Nanobody binding to a helical face of a DUF4286 domain-containing protein

This site on the DUF4286 domain-containing protein posed a problem of mixed chemistry. Its helices present aliphatic and aromatic side chains among charged, mostly acidic ones, so a binder has to cover greasy surface without stranding a charge away from water.

Target sequence: MIIYNVTIKVSPEINLDWLIWMKEIHIPGILDTGLFHDYRMSRLLEQDDTDGPTYTVQYYTDSYENYQTYLQEYAAKFRELSFDMWGDNFVAFRTVMQVV

Starting nanobody: QGQLVESGGGLVQPGGSLRLSCADAGDFSSTSILAWYRQAPGKERELVARIFSEVVTKYADFVKGRFTISRDNAKSTLYLQMNSLKPEDTAMYYCARLDFRGGFLSEPDYWGQGTRVTVSA

The predicted pose of the binder on its target:
């Protein structure tokens, strides 16, 4: 089991609109690639939220090859759209993990 | 696929103001981007402004704070408040709906008739 984890800090003023977009558009778009079969979205607790909340989105796949295909064919396009929509109002950090 | 109807154009002196409206016979989706485009004679159609929400907007560089886009989802209406108008703003103005497909923003599928804005000295 491979987990593609994205950690995102969003500004307070876009938070609600960003959540709607994540749930209705962005996450469904990533799942529509067929490369991930499920996701989990969470808010990080016990963080300095002065500049806004921090979330994680974890995308699940059984294949490291599917993750590599996502990076090669989709990741840049989705990052460009996210920047075009939100500009400087969010920052993101990405990790890849294997369930042990 | 609704029909988009623009209104509120007219003749105005430089420095004047106009408010454009765009009505859709169907409901606006809360997940659609709405936009204003313009086309001057002999030029390509260009984005003026787009809006996802009252907080999430984007303007073309030539707007320079003079125009404000807004939407009223309850009335299915898009607005463009145009202040400090210049002769260069003379064009046909169109509203458009941009939908997301597979997570990516699409180009407009169709255009209305537009509303004419003329800014004359």
């Amino acid at each position: 089991m491979i987990i593609y984890n994205v950690t995102i800090k969003v500004s307070p003023e876009i938070n609600l609109d960003w959540l709607i977009w994540m749930k209705e558009i962005h996450i469904p778009g990533i799942l529509d690639t067929g490369l991930f079969h499920d996701y989990r979205m969470s808010r990080l607790l016990e963080q300095d939220d002065t500049d806004g909340p921090t979330y994680t989105v974890q995308y699940y796949t059984d294949s490291y090859e599917n993750y590599q295909t996502y990076l090669q064919e989709y990741a840049a396009k989705f990052r460009e759209l996210s920047f075009d929509m939100w500009g400087d109002n969010f920052v993101a950090f990405r990790t890849v993990m294997q369930v042990v | 696929q609704g029909q988009l109807v623009e209104s509120g154009g007219g003749l105005v002196q430089p420095g004047g103001s106009l408010r454009l409206s765009c009505a859709d016979a169907g409901d606006f989706s809360s997940t659609s981007i709405l936009a204003w485009y313009r086309q001057a004679p002999g030029k390509e159609r260009e984005l003026v402004a787009r809006i996802f929400s009252e907080v999430v907007t984007k303007y073309a560089d030539f707007v320079k704070g003079r125009f404000t886009i807004s939407r009223d989802n309850a009335k299915s209406t898009l607005y463009l408040q145009m202040n400090s108008l210049k002769p260069e703003d003379t064009a046909m103005y169109y509203c458009a709906r941009l939908d997301f497909r597979g997570g990516f923003l699409s180009e407009p599928d169709y255009w209305g008739q537009g509303t004419r804005v003329t800014v004359s000295a």

All structures and outcomes here came from computation, and no affinity was measured. Numbering is sequential along each chain rather than by an antibody scheme.

In the starting model, binder T31 and I33 of CDR1 lay against target E24, I25 and M85. In CDR2, binder F52 and V56 together covered target D17, W21, M85 and W86, binder S53 hydrogen-bonded to target D17, and binder R50 and K58 paired with target D84. From CDR3, F100 rested on target I25, L81 and M85, and F104 on target K77 and F78. Each variant was built on the best design so far, called the template.

1. Introduced into this binder, G to Q at position 102 was a large setback for predicted binding. This CDR3 glycine had only grazed target G29, D32 and F78, and with glutamine the complex could not be modelled reliably. The loop may need glycine's small size or backbone freedom here. The starting design remained the template.

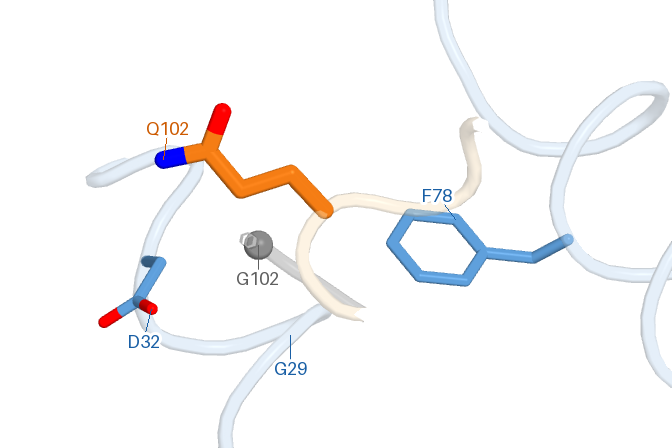
G to Q at position 102, with the old residue gray, the new one orange and target G29, D32 and F78 blue. Throughout, dashed lines are the polar contacts of just the one model drawn; only those that persist from model to model count as bonds in the text.

2. S to R at position 30 and F to L at position 104 together stabilized the predicted complex. In CDR1, arginine reached target I20, where serine had made no lasting contact. Leucine kept the phenylalanine's contacts with target K77 and F78, and binder F100 gained target W21. Added packing may explain the improvement, though neither substitution can be credited alone. Both were carried forward.

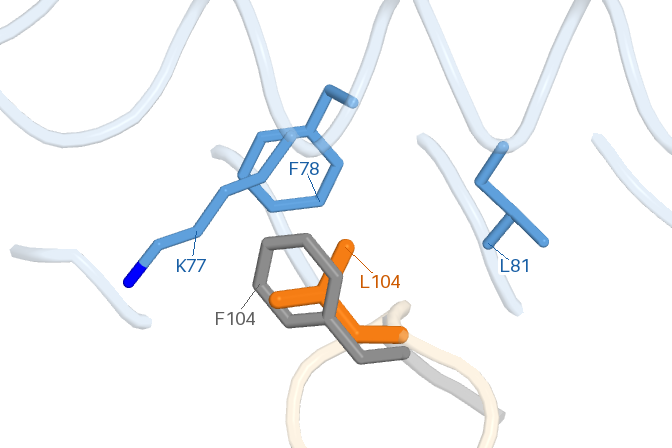
F to L at position 104, beside target K77, F78 and L81.

3. After G to A at position 103, the computed affinity was much lower. Glycine had skimmed target I25, G29, F78 and L81, whereas alanine brushed only I25 and L81. Binder R101 gained a salt bridge to target D32 and binder F100 traded target W21 for G29 and D32, while CDR1 lost contacts with target I25 and M85. One methyl group apparently disturbed the fit well beyond its own position, and glycine stayed.

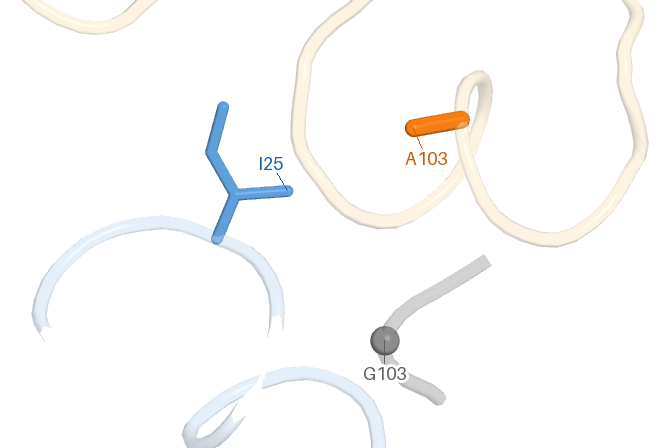
G to A at position 103 near target I25, with the old binder laid onto the new pose.

4. As for G to I at position 102, the binder was predicted to bind far worse. Isoleucine found no steady partner in place of glycine's light contacts, and binder R30, T31 and F100 lost target I20, I25 and W21 respectively, although binder I33 gained I25. Taken with the glutamine result, this suggested that the loop accommodates a side chain poorly here. The template was unchanged.

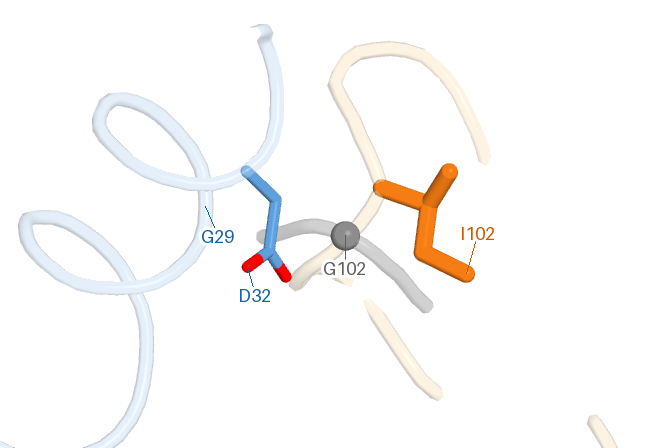
G to I at position 102, near target G29 and D32.

5. Benchmarked against the template, the variant with V to W at position 56, G to I at position 103 and L to D at position 104 ranked far lower for predicted binding and was dropped. It gave no trustworthy pose. Tryptophan could have crowded the valine's place on target W86, isoleucine could have strained CDR3, and aspartate would suit target F78 poorly, but these possibilities could not be separated.

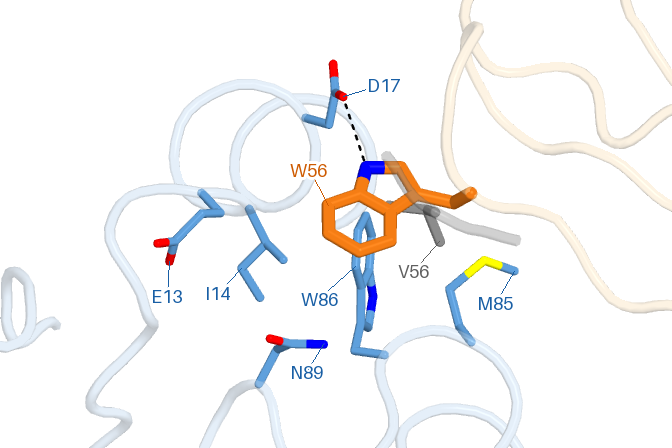
V to W at position 56, with target E13, I14, D17, M85, W86 and N89.

6. The call for R to K at position 50 was that predicted binding fell sharply. Lysine preserved the salt bridge to target D84 but lacked arginine's hydrogen bond to that residue's backbone, and binder F100 lost target W21. The longer reach and flat, multi-donor end of arginine may fit here better than an amine, though the contacts hardly explained so large a drop. Arginine was retained.

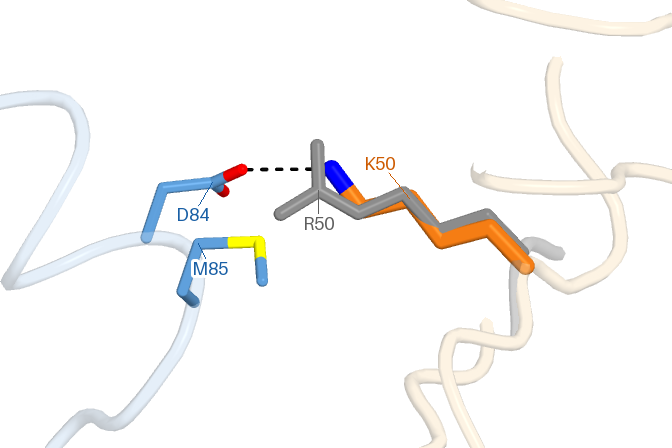
R to K at position 50, beside target D84 and M85.

7. Introduced together, V to N at position 56, G to N at position 102 and L to Y at position 104 were a setback for modelled binding. Binder N56 kept target W86 and added packing and a backbone hydrogen bond at target M85. The other two positions kept their partners, while binder F52 exchanged target D17 for I25. Losing glycine 102 was a plausible cost, given the earlier variants, but was not isolated. None was kept.

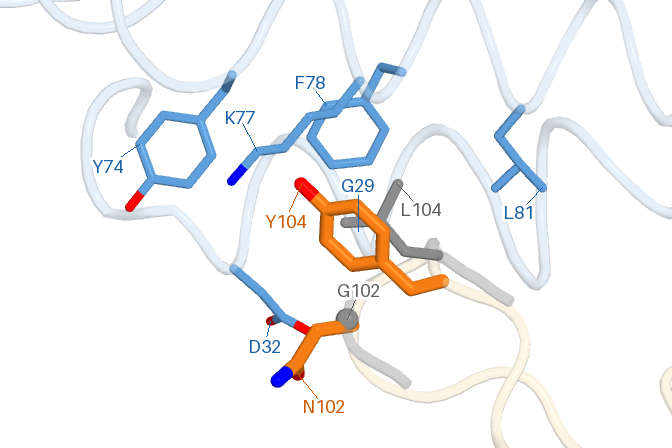
L to Y at position 104 and G to N at position 102, with target G29, D32, Y74, K77, F78 and L81.

8. The computed outcome of F to L at position 52 with L to F at position 105 was a greatly destabilized complex. The binder could no longer be placed with confidence. Its F52 had spanned target D17, W21, M85 and W86, whereas its L105 had merely brushed target L81. Removing the central ring therefore seemed the likelier cause, although added bulk in CDR3 could have contributed. The template stood.

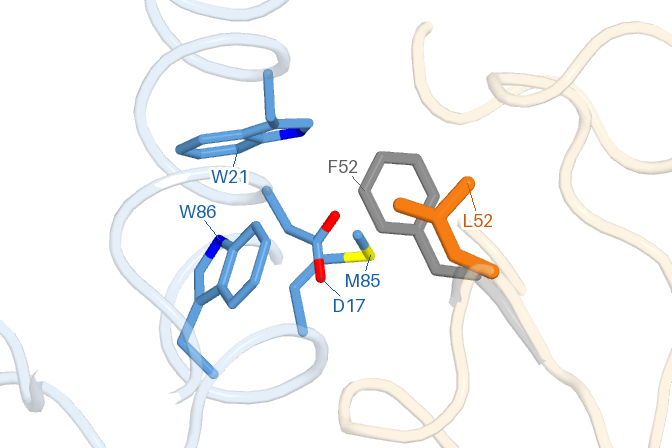
F to L at position 52 among target D17, W21, M85 and W86, with the variant laid onto the earlier design's pose.

9. After R to S at position 30 and F to R at position 100, the expected affinity was far lower. Serine gave up target I20, arginine held none of the phenylalanine's contacts with target W21, I25, L81 and M85, and the binder shifted on the site. Burying a charge in that nonpolar patch would be costly, which probably accounted for part of the loss. Both substitutions were discarded.

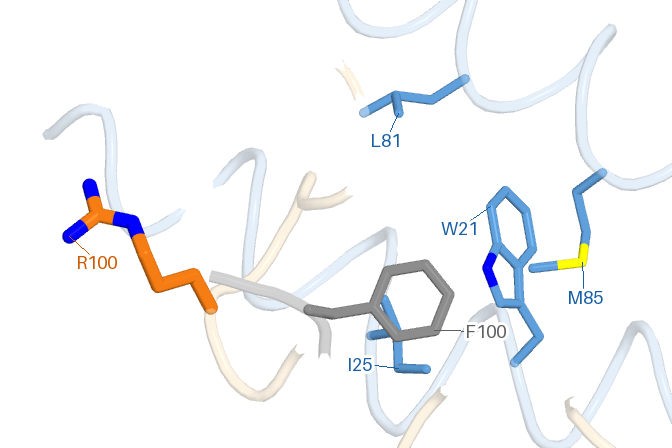
F to R at position 100, with target W21, I25, L81 and M85.

10. With R to A at position 30 and L to E at position 104, the binder ended up binding much worse in the prediction. Alanine lost target I20. Glutamate formed a salt bridge with target K77 but surrendered leucine's contact with target F78. Surface ion pairs often repay little of their desolvation cost, and this one apparently could not offset the lost packing. Neither substitution was adopted.

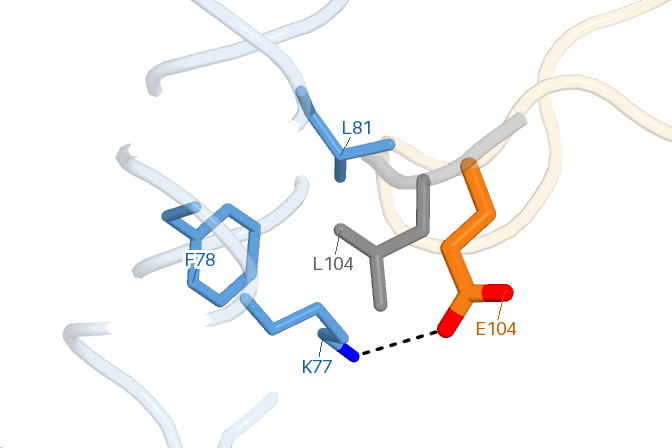
L to E at position 104, beside target K77, F78 and L81.

11. Compared with the template, V to I at position 55 ranked about equally for predicted binding. This CDR2 valine had lightly touched target E13 and D17, and isoleucine added an equally faint contact with target I14, while binder F52 lost target D17. An extra carbon at the rim seemed to bury too little to matter, and valine stayed.

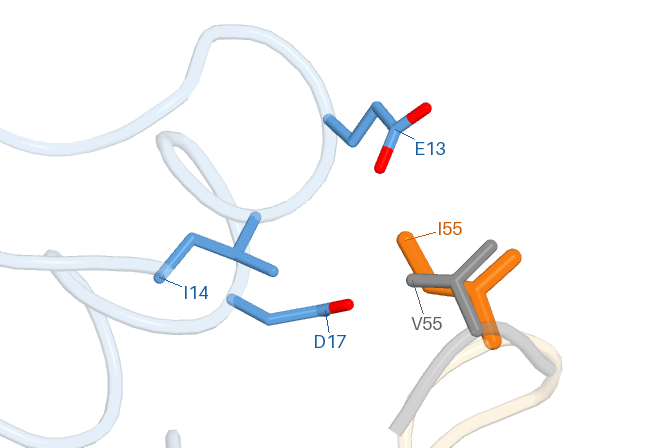
V to I at position 55, near target E13, I14 and D17.

12. For L to W at position 104, predicted binding was down. The indole kept target K77 and reached Y74 and L81, but left F78, against which leucine had rested. A close fit at target F78 may be worth more than a wider reach. The template kept leucine.

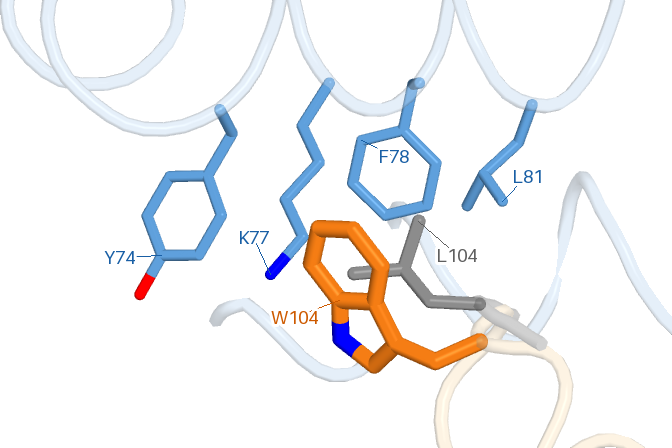
L to W at position 104, with target Y74, K77, F78 and L81.

13. Introduced into the template, V to S at position 56 improved predicted binding. Serine still lay against target W86 and added a hydrogen bond to the backbone of target M85, plausibly the source of the gain. Binder V55 settled onto target I14 and D17, and binder F52 exchanged target D17 for I25. Binder I33 left target M85, and binder R50 lost its backbone hydrogen bond to target D84, so that bond alone was unlikely to explain the earlier lysine result. This variant became the template.

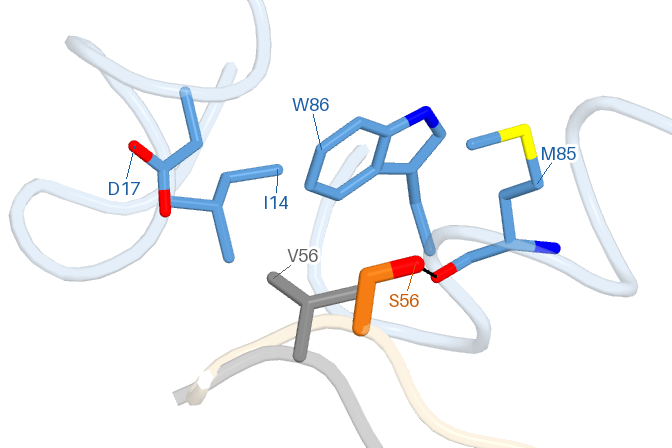
V to S at position 56, with target I14, D17, M85 and W86.

14. F to W at position 52, L to V at position 105 and D to S at position 109 together stabilized the modelled complex. Tryptophan retained target W21, I25, M85 and W86 and extended to D17 and I20. In CDR3, position 105 still only grazed target L81, and position 109 remained without a steady partner. Binder L104 gained target L81, while binder T31 left target E24 and I25. The broader ring was the most visible explanation, but it was not tested alone. All three were carried forward.

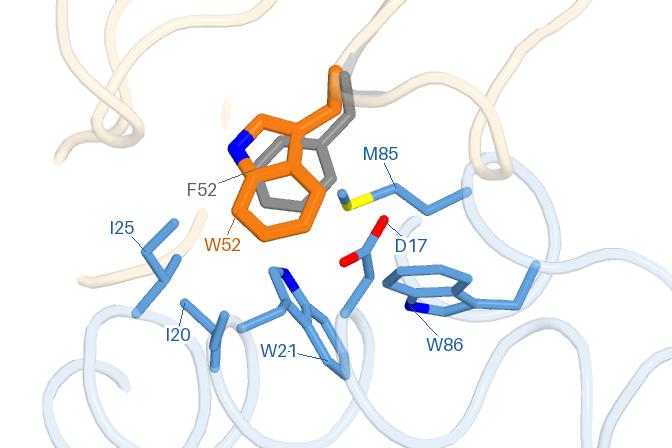
F to W at position 52, among target D17, I20, W21, I25, M85 and W86.

15. After S to M at position 56, the computed affinity was far lower. Methionine lay against target M85 and W86, but serine's hydrogen bond to the target backbone was gone. With no other contacts changed, this suggested that a small hydrogen-bonding group suits the spot better than extra hydrophobic bulk. Serine was retained.

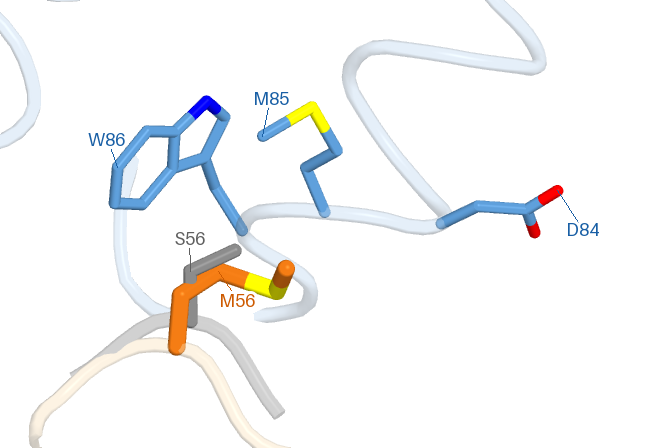
S to M at position 56, beside target D84, M85 and W86.

16. As for W to S at position 52 with L to F at position 104, the binder was predicted to bind far worse, and no dependable pose emerged. Serine could hardly fill the indole's place over target W21, I25, M85 and W86. Phenylalanine at 104 had been compatible with the starting interface, so losing the ring at 52 was the likelier cause. The template was kept.

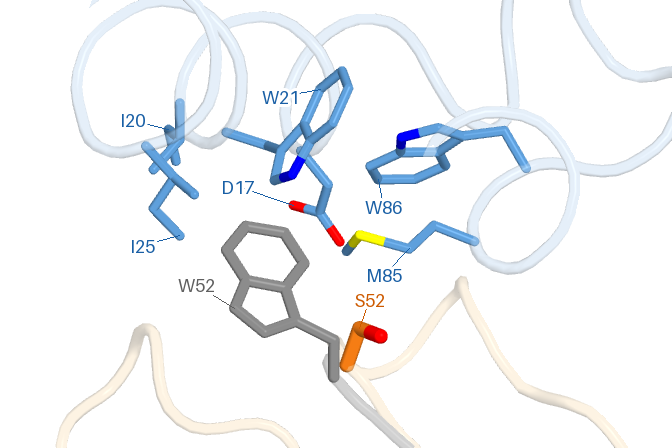
W to S at position 52 among target D17, I20, W21, I25, M85 and W86, with the variant laid onto the earlier design's pose.

The best design was variant 14, which ranked far above the start for predicted binding. It carried R30, W52, S56, L104, V105 and S109, and its interface was modelled with confidence.

Final nanobody: QGQLVESGGGLVQPGGSLRLSCADAGDFSRTSILAWYRQAPGKERELVARIWSEVSTKYADFVKGRFTISRDNAKSTLYLQMNSLKPEDTAMYYCARLDFRGGLVSEPSYWGQGTRVTVSA

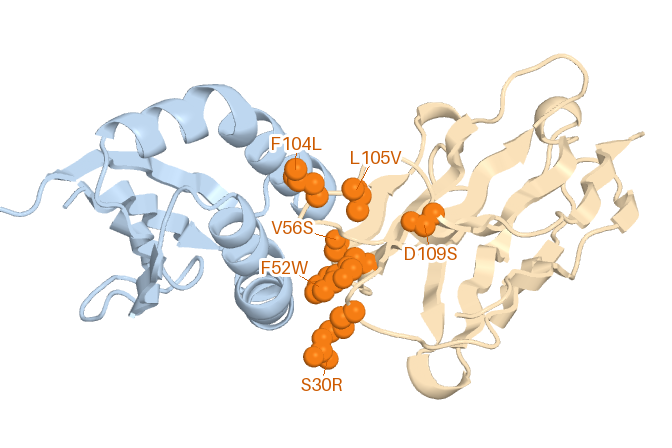
The whole final complex, with the target pale blue, the binder pale orange and side chains that differ from the start as orange spheres.

Overall, the predictions favored a hydrophobic centre carried by three binder positions: a large aromatic at 52 over target W21, M85 and W86, phenylalanine at 100 on target I25, L81 and M85, and a moderately sized nonpolar residue such as leucine at 104 against target K77 and F78. Around it they favored polar partners. Binder R50 and K58 paired with target D84, binder S53 and S56 hydrogen-bonded to target D17 and the M85 backbone, and binder R30 lay on target I20 while forming a salt bridge with target E24. They argued against replacing the glycines at 102 and 103, exchanging arginine for lysine at 50, or placing methionine at 56 or tryptophan at 104. Less directly, since these came in combinations, they also disfavored removing the ring at 52 and putting charge at 100 or 104.